Substitutions in a nanobody against FliW

A loop glutamate stood out in the modelled binding site on FliW, a flagellar assembly factor from Clostridioides difficile, because both CDR2 and CDR3 of the starting nanobody converged on it. Around it lay more acidic residues, an accessible stretch of backbone and a hydrophobic patch.

Target sequence: MMKITLKKGILGFENLKEYELLDIENEDILKEFNSTEEDCIGFIVVSPFEIIKEYEIVLNQETIEKLEVKSPNDIMLLNIITVGQTLEESTVNMKAPIVINVRNNCGMQIILQDEEYSIWHPLLRGDGGC

Starting nanobody sequence: EVQLVESGGGLVQPGGSLRLSCAASGFTISDYATSWVRQAPGKGLEWIGRINLRGRTYYNPSLESLVTISRDNSKNTLYLQMNSLRAEDTATYYCARDADPGPIILGIGGLDVWGQGTTVTVSS

The predicted pose of the binder on its target:
């Protein structure tokens, strides 16, 4: 369990700043990202590198300063999943990662300028594997 | 010896175009991400953009419409194409190798090997 403070809240939930990141039993890549301020508010998240192996982002100066980033190795990324009617219909917002500095546990959601990343990227490409 | 050497700078009129070259030696340019950076007289460093190992480019949004970065792996050379140049584009232009070619790009803060620079002057 890891506690995260957002310097800038999640879109649509901007007033919620305090979160905890929780492992899901028997899940390798999916985690829960739950508000500690509102019991009913939480998200399922995934590392974007599990979805697009060559995922790459540029942090702007505002983000670097707000999160006090000193090294690329300080950064963990989490992307929010929108659950569809089935897991096969679920999508990942690849355009708006949550950027977390693991040295101070501060984060913020950013919007990428790259036109190639989608807010509705499929979570699954096939029968659970390669 | 690991080295980057820029060339192609010079005097150009406003509205003109210029292509800068950056020759790498002592390492294979396609094994690293590499960037272009500039410094106007009396100003700080300004990151222009980056090309990663697979040839994908990222740009400073303020410069994106003016520049294009490319790489020729057979010549071990990085290029910066600049168009519609203005007086404020007068600067020394550097190429630099990223110390960590990973997926999180911090711009200038991640660059370890620098060329000595080539000067571009945009003037009538």
């Amino acid at each position: 369990m890891m506690k995260i403070t957002l310097k800038k809240g999640i879109l649509g939930f901007e007033n919620l700043k305090e979160y905890e990141l929780l492992d899901i039993e028997n899940e390798d890549i999916l985690k829960e990202f739950n508000s500690t301020e509102e019991d009913c508010i939480g998200f399922i998240v995934v590392s974007p590198f599990e979805i697009i192996k060559e995922y790459e982002i540029v942090l702007n100066q505002e983000t670097i300063e707000k999160l006090e980033v000193k090294s690329p190795n300080d950064i963990m990324l989490l992307n929010i999943i929108t659950v569809g009617q089935t897991l096969e219909e679920s999508t990942v917002n690849m355009k708006a990662p949550i950027v977390i500095n693991v040295r101070n546990n501060c984060g913020m959601q950013i919007i990428l300028q790259d036109e190639e990343y989608s807010i509705w990227h499929p979570l699954l490409r096939g029968d659970g594997g390669c | 010896e690991v080295q980057l050497v820029e060339s192609g700078g010079g005097l150009v009129q406003p509205g003109g175009s210029l292509r800068l070259s950056c020759a790498a030696s002592g390492f294979t340019i396609s094994d690293y991400a590499t960037s272009w950076v500039r410094q106007a007289p009396g100003k700080g460093l300004e990151w222009i953009g980056r090309i990663n190992l697979r040839g994908r480019t990222y740009y400073n949004p303020s410069l994106e419409s003016l520049v294009t970065i490319s790489r020729d792996n057979s010549k071990n050379t990085l290029y910066l194409q600049m168009n519609s140049l203005r007086a404020e584009d007068t600067a020394t232009y550097y190429c630099a190798r990223d110390a960590d070619p990973g997926p999180i790009i911090l711009g200038i803060g991640g660059l370890d090997v620098w060329g000595q620079g080539t000067t571009v002057t945009v003037s009538s």

All structures and outcomes here were predicted by computation, and none was tested in an experiment. Residues are numbered sequentially along each chain, not by an antibody scheme.

That glutamate, target E56, met CDR2 residues R50, N52 and Y58. Binder R54 paired with target E54, and binder R56 with target D114 and E116. In CDR3, P103 and I105 hydrogen-bonded to the target's backbone, while I104 and L106 covered the hydrophobic patch. From the framework, W47 touched target V58 and P61 touched target Q113. Each variant was made from the running best, initially this design, and its substitutions were carried forward only if it did better.

With the running best as the baseline, P103->H lowered predicted affinity for the target. The proline had rested against target F49 and E56 and shared a backbone hydrogen bond with target I57. The variant could not be placed reliably, so its contacts were unknown. Proline restricts its own backbone, and it may have held CDR3 in a shape suited to this pairing.

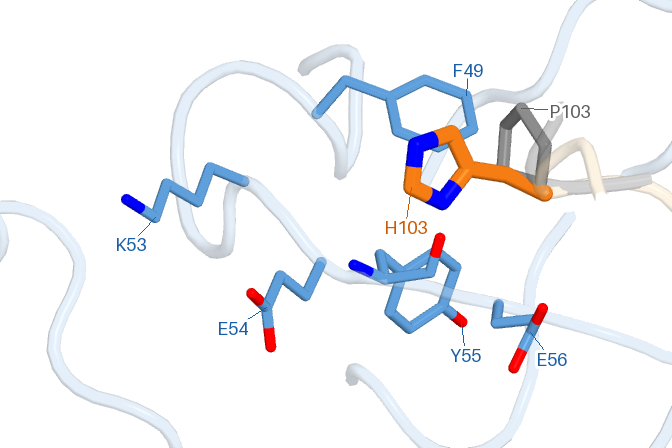
P103->H near target F49, Y55 and E56, with the old side chain in gray, the new one in orange and target residues in blue. Dashes in these pictures mark polar contacts in a single prediction; the text goes by what most predictions agree on, which may be fewer bonds.

In silico, the affinity of the variant with R54->H and R56->Y declined relative to the running best. The arginines had formed salt bridges with target E54, D114 and E116, whereas neither replacement kept a steady contact. Elsewhere, binder D100 came against target P72, and binder I105 lost its packing with target E56. Removing positive charge opposite an acidic surface was the likely cost, although the two positions could not be separated.

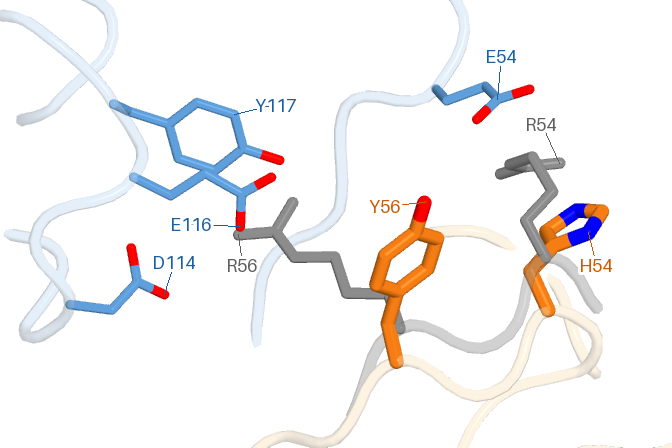
R54->H and R56->Y beside target E54, D114, E116 and Y117.

Following I105->L and L106->T, the modelled complex was far less stable. Binder I105 had lain along target E56, I57 and V58, with backbone hydrogen bonds to I57 and L59, and binder L106 had nestled among target L59, I64, V69, S71 and P72. No dependable arrangement emerged for the variant. Leucine lacks the beta branch that favors an extended backbone, and threonine is small and polar for a hydrophobic patch, so either change could have contributed.

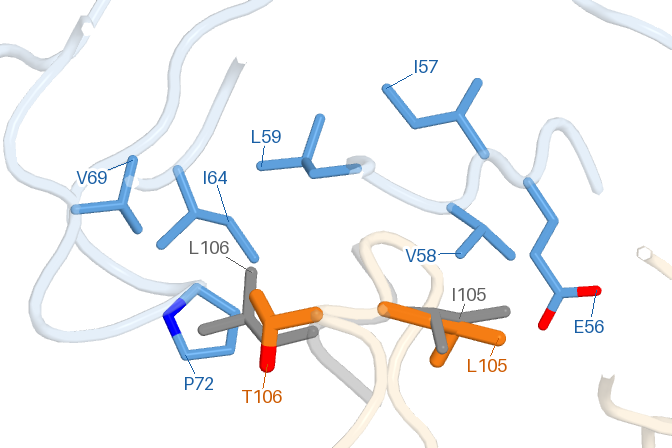
I105->L and L106->T with target I57, V58, L59, I64, V69 and P72.

The binder bearing R50->S and N52->K was predicted to engage the target about as tightly as the running best did, and the pair was not kept. Serine gave up the salt bridge from binder R50 to target E56. The lysine supplied one where N52 had offered a hydrogen bond, and it also bonded to the backbone of target E56 and I57 and lay against V58. Binder R54 gained contacts with E56, while binder Y58 and I105 lost theirs. The relocated charges seemed to compensate for what was removed.

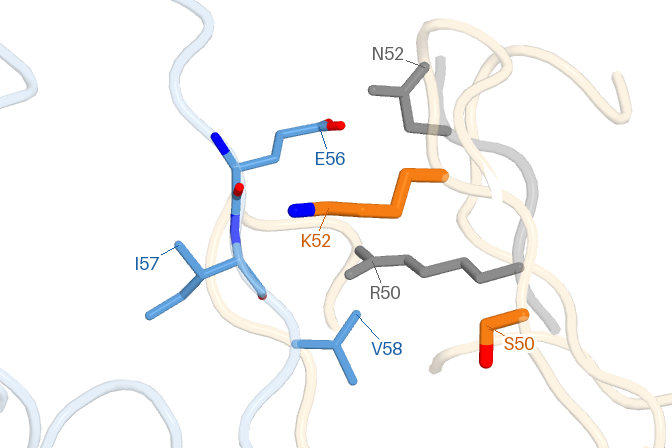
R50->S and N52->K next to target E56, I57 and V58.

My read on the prediction for A33->Y with R54->N was probably a large loss in affinity. Binder A33, in CDR1, had made no lasting contact, while R54 had formed a salt bridge with target E54. The variant's position on the target was uncertain. Asparagine removed a charge and tyrosine may have crowded the neighboring binder loops, but the contacts could not settle the cause.

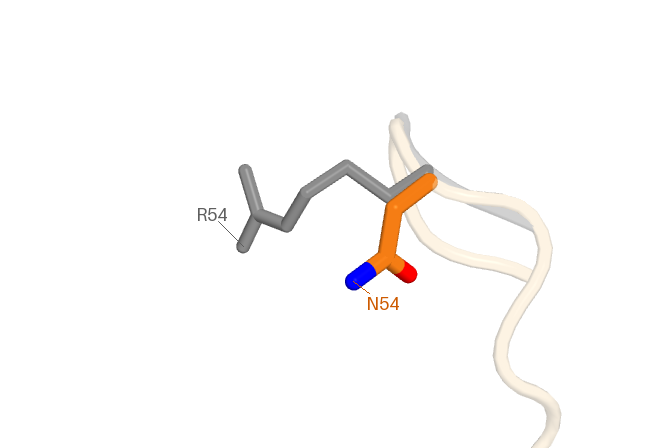
R54->N, with the old binder laid onto the new pose and no target residue close enough to draw.

Our calculations indicated that R56->F with I104->V disfavored complex formation. Binder R56 had paired with target D114 and E116, and binder I104 had occupied a pocket lined by target I57, L59, P72, I75 and L77. The new contacts could not be trusted. Phenylalanine cannot form salt bridges and valine would fill less of the pocket, so both were plausible contributors.

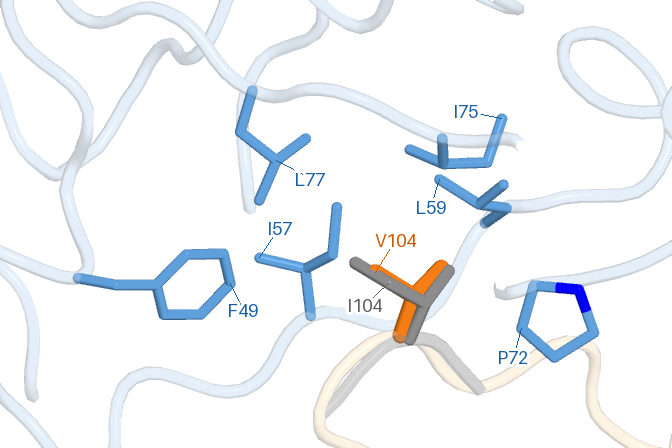
I104->V among target F49, I57, L59, P72, I75 and L77.

Taking the running best as the baseline, I104->W sharply lowered computed affinity. Isoleucine had fitted among the pocket's hydrophobic side chains, but the tryptophan variant found no convincing placement. Since tryptophan is also largely hydrophobic, the size or shape of its double ring was the likelier problem.

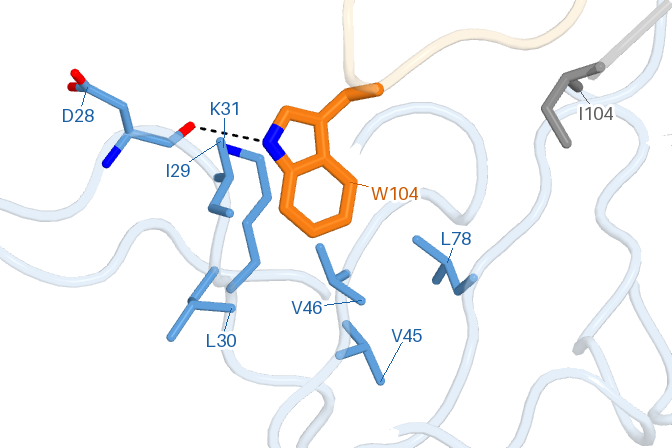
I104->W, with the old binder laid onto the new pose, near target I29, L30, V45, V46 and L78.

In silico, affinity with N52->R and I104->E fell far below that of the running best. Binder N52 had hydrogen-bonded to target E56, and I104 had filled the pocket. How the variant sat was unresolved. Burying a carboxylate among hydrophobic residues is usually costly because it gives up water without gaining a partner, though the bulky arginine could also have played a part.

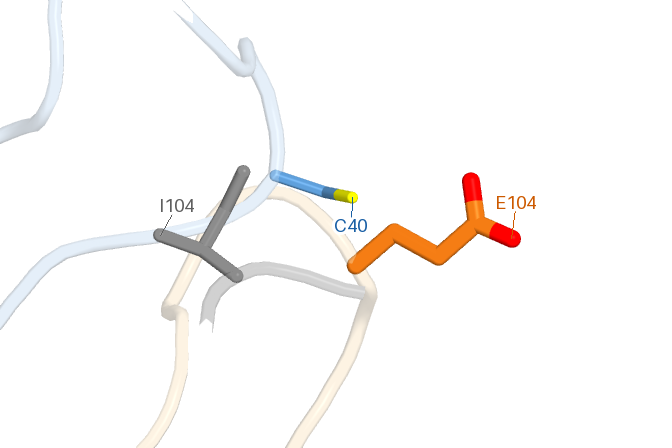
I104->E, with the old binder laid onto the new pose, near target C40.

Following P103->Y, the complex was predicted to be less stable. As with histidine, no reliable structure showed what replaced the proline's contacts with target F49, E56 and I57. An aromatic ring might have seemed a natural partner for F49, but the two results suggested that compactness or backbone restraint mattered more here.

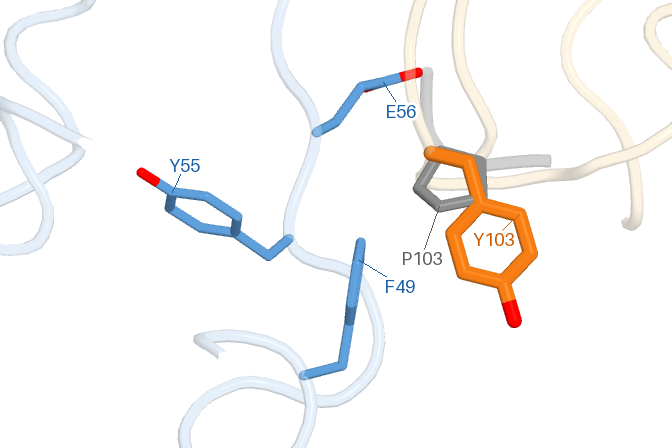
P103->Y beside target F49, Y55 and E56.

The binder bearing P101->N and G109->L was modelled as engaging the target more tightly than the running best did, and both substitutions were carried forward. Binder P101 had only grazed target E56, and the asparagine made no steady contact. Leucine, however, lay against target K70, which glycine had not engaged. The hydrocarbon stem of a lysine can serve as a hydrophobic surface, so the added packing offered one explanation. Freeing the loop from a proline offered another.

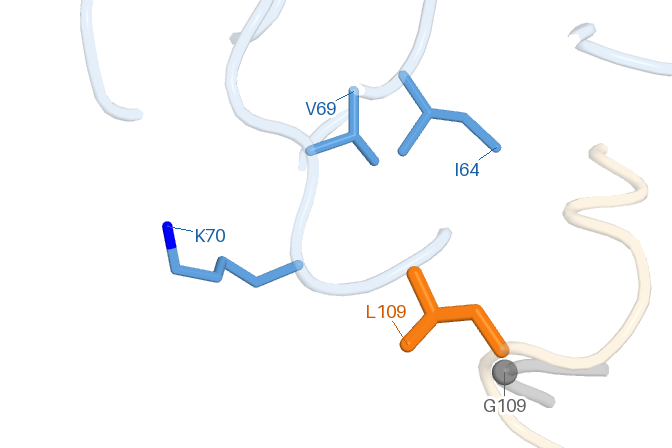
G109->L with target I64, V69 and K70.

I read the prediction for Y58->R as a probable gain in affinity, and this variant became the running best. Tyrosine had hydrogen-bonded to target E56 and rested against E56 and V58. Arginine preserved that packing, formed salt bridges with target E56, D114 and E116, and hydrogen-bonded to target Y117 and the backbone of E56. Its long, positively charged side chain appeared well suited to spanning the acidic loops.

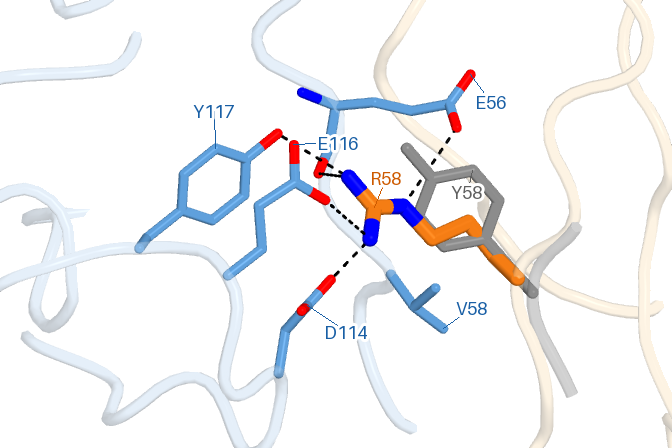
Y58->R among target E56, V58, D114, E116 and Y117.

Our calculations indicated that D100->N was roughly neutral toward complex formation, so aspartate stayed. Both side chains touched target P72. Asparagine added a hydrogen bond to target N73, and binder R56 gained one to the backbone of target E54, while binder I105 lost its packing with target I57. Exposed hydrogen bonds compete with water, which may explain why the additions brought no net benefit.

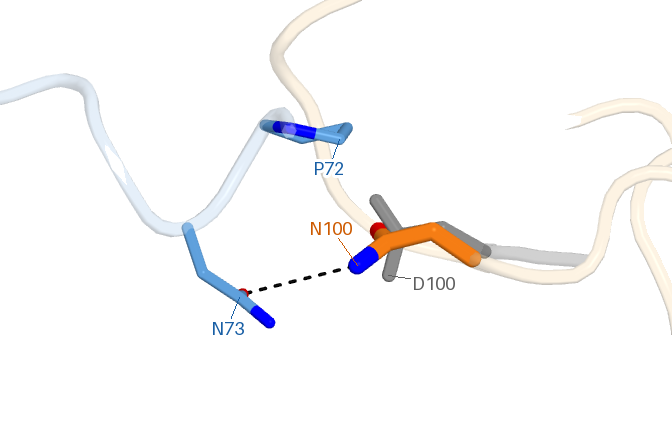
D100->N next to target P72 and N73.

Relative to the running best, D31->S kept predicted affinity near baseline and was not adopted. Neither residue at this CDR1 position held a contact with the target. Packing lapsed between binder I104 and target P72, and between binder I105 and target I57, without an evident cost.

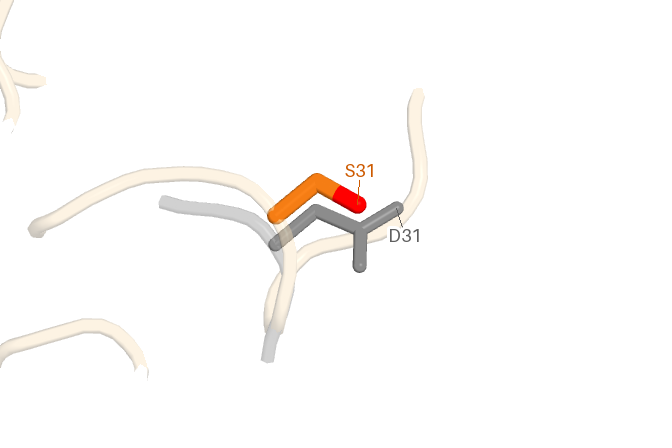
D31->S, with no target residue close enough to draw.

In silico, the T57->A variant's affinity improved over the running best, and the substitution was kept. Neither threonine nor alanine steadily touched the target. Binder N52 gained packing against target E56, while binder R58 lost its contact with target V58 and its hydrogen bond to the E56 backbone. These shifts did not explain the gain, though a subtle adjustment of CDR2 was possible.

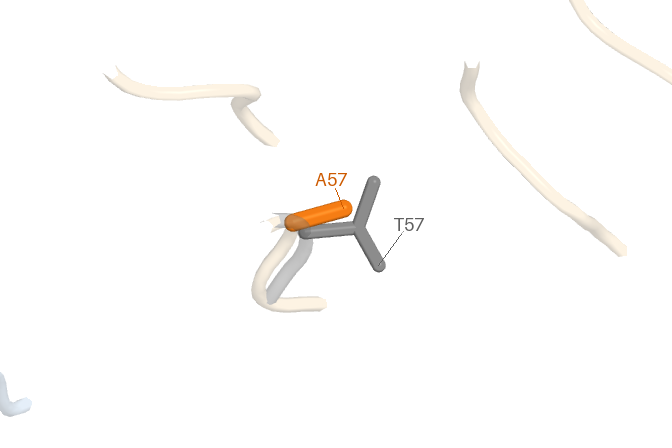
T57->A, with no target residue within drawing distance.

Following R54->H and D100->L, the computed complex was less stable. Histidine only brushed target E54, where arginine had made a salt bridge, and leucine touched target P72 as aspartate had. Binder R58 regained its bond to the backbone of target E56, but binder N52 and P103 lost packing with E56, as did binder P61 with target Q113. The missing salt bridge was a reasonable suspect, although R54 was never changed alone.

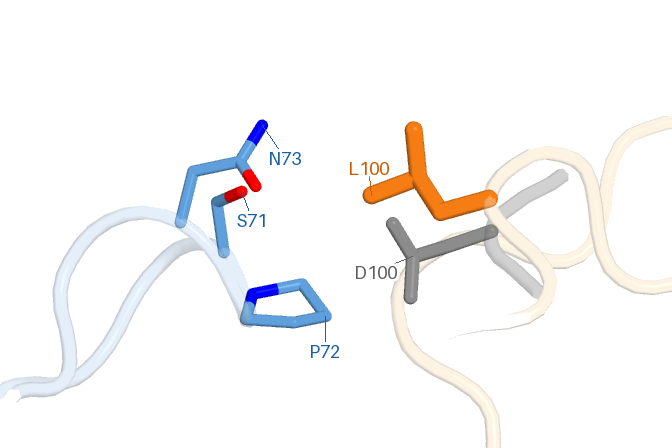
D100->L beside target S71, P72 and N73.

The binder bearing R50->S and N52->K, now made from the updated running best, was predicted to engage the target far less tightly. Serine again gave up the salt bridge to target E56. This time the lysine paired with target D114, though it still touched E56 and V58, and binder R58 also lost its salt bridge and packing with E56. New contacts from binder L53 to E56 and from binder R54 to target E116 apparently did not compensate. A pair that had been neutral earlier thus depended on its background, perhaps because K52 and R58 now competed for the same acidic region.

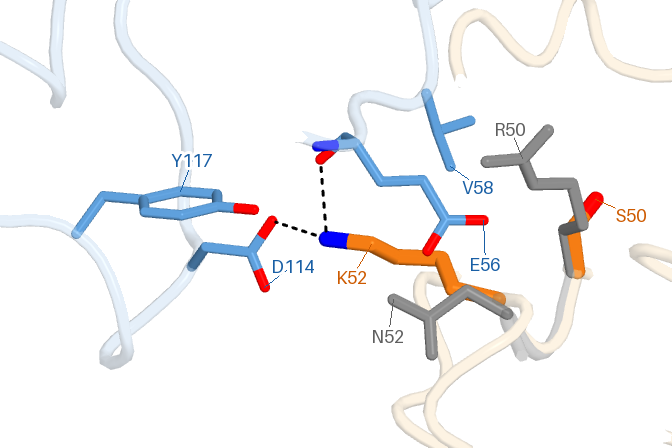
R50->S and N52->K, with the old binder laid onto the new pose, near target E56, V58, D114 and Y117.

My read on R58->K was probably no real difference in predicted affinity, and arginine stayed. Lysine kept the packing against target E56 and the salt bridges to D114 and E116, but lacked the salt bridge to E56 and the hydrogen bond to target Y117. Binder R56 traded target E116 for E54, and binder N52 and P103 lost packing with E56. A long, positive side chain seemed to matter more than arginine's exact bonding pattern.

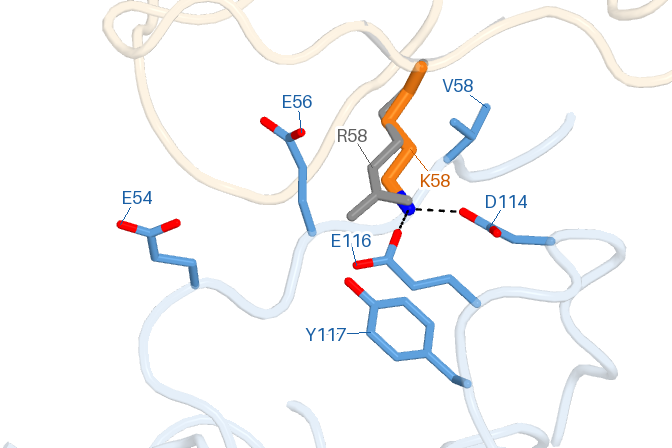
R58->K among target E54, E56, D114, E116 and Y117.

Our calculations indicated that the reversion R58->Y disfavored complex formation. Tyrosine still lay against target E56 but made none of arginine's salt bridges, nor its hydrogen bond to target Y117. A new salt bridge from binder R54 to E56 did not make up the difference. Together with the lysine result, this pointed to charge as the useful property at binder position 58.

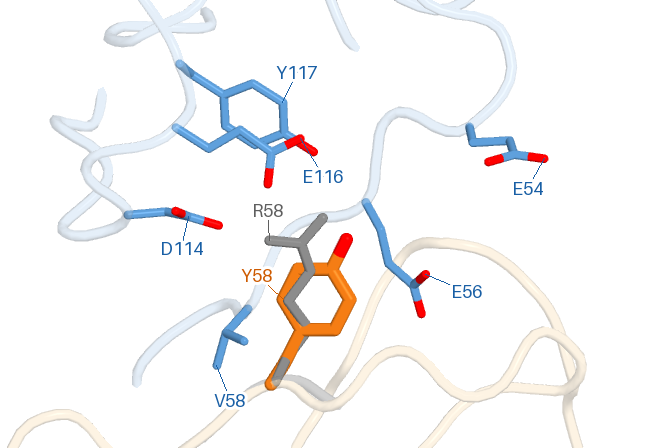
R58->Y among target E54, E56, D114, E116 and Y117.

With the running best as the baseline, I104->F left predicted affinity about unchanged, so isoleucine stayed. Phenylalanine kept the contacts with target I57, P72, I75 and L77 and exchanged L59 for F49, while binder N52 and P103 lost packing with target E56. The pocket apparently had room for a single aromatic ring, in contrast to tryptophan's double ring, but did not reward the extra bulk.

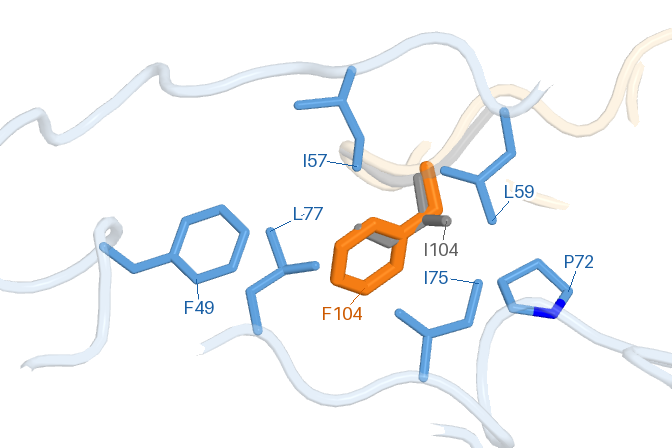
I104->F among target F49, I57, L59, P72, I75 and L77.

The best design overall carried T57->A, Y58->R, P101->N and G109->L. It was predicted to bind far better than the starting nanobody, and its interface was modelled with confidence.

Final sequence: EVQLVESGGGLVQPGGSLRLSCAASGFTISDYATSWVRQAPGKGLEWIGRINLRGRARYNPSLESLVTISRDNSKNTLYLQMNSLRAEDTATYYCARDADNGPIILGILGLDVWGQGTTVTVSS

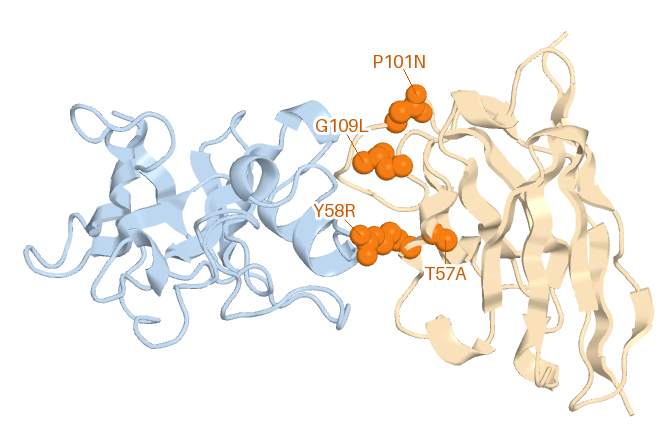
The whole final complex, with the target in pale blue, the binder in pale orange and side chains that differ from the start as orange spheres.

The predictions favored a positively charged CDR2 facing target E54, E56, D114 and E116. The clearest case was binder position 58, where arginine outperformed tyrosine and lysine did about as well as arginine. They also favored keeping binder R50, N52, R54 and R56, although that evidence came only from paired substitutions. Alanine was preferred to threonine at binder position 57, for reasons the contacts did not reveal.

In CDR3, the predictions favored proline at 103, isoleucine or phenylalanine at 104, and the original I105 and L106 along the target's backbone and hydrophobic patch. Binder L109, resting against target K70, was favored in combination with N101. The changes to avoid were histidine or tyrosine at binder position 103 and tryptophan at 104. On the less direct evidence of paired substitutions, the predictions also argued against placing charged or polar side chains on the hydrophobic patch, and against leaving target E56 without a positive partner.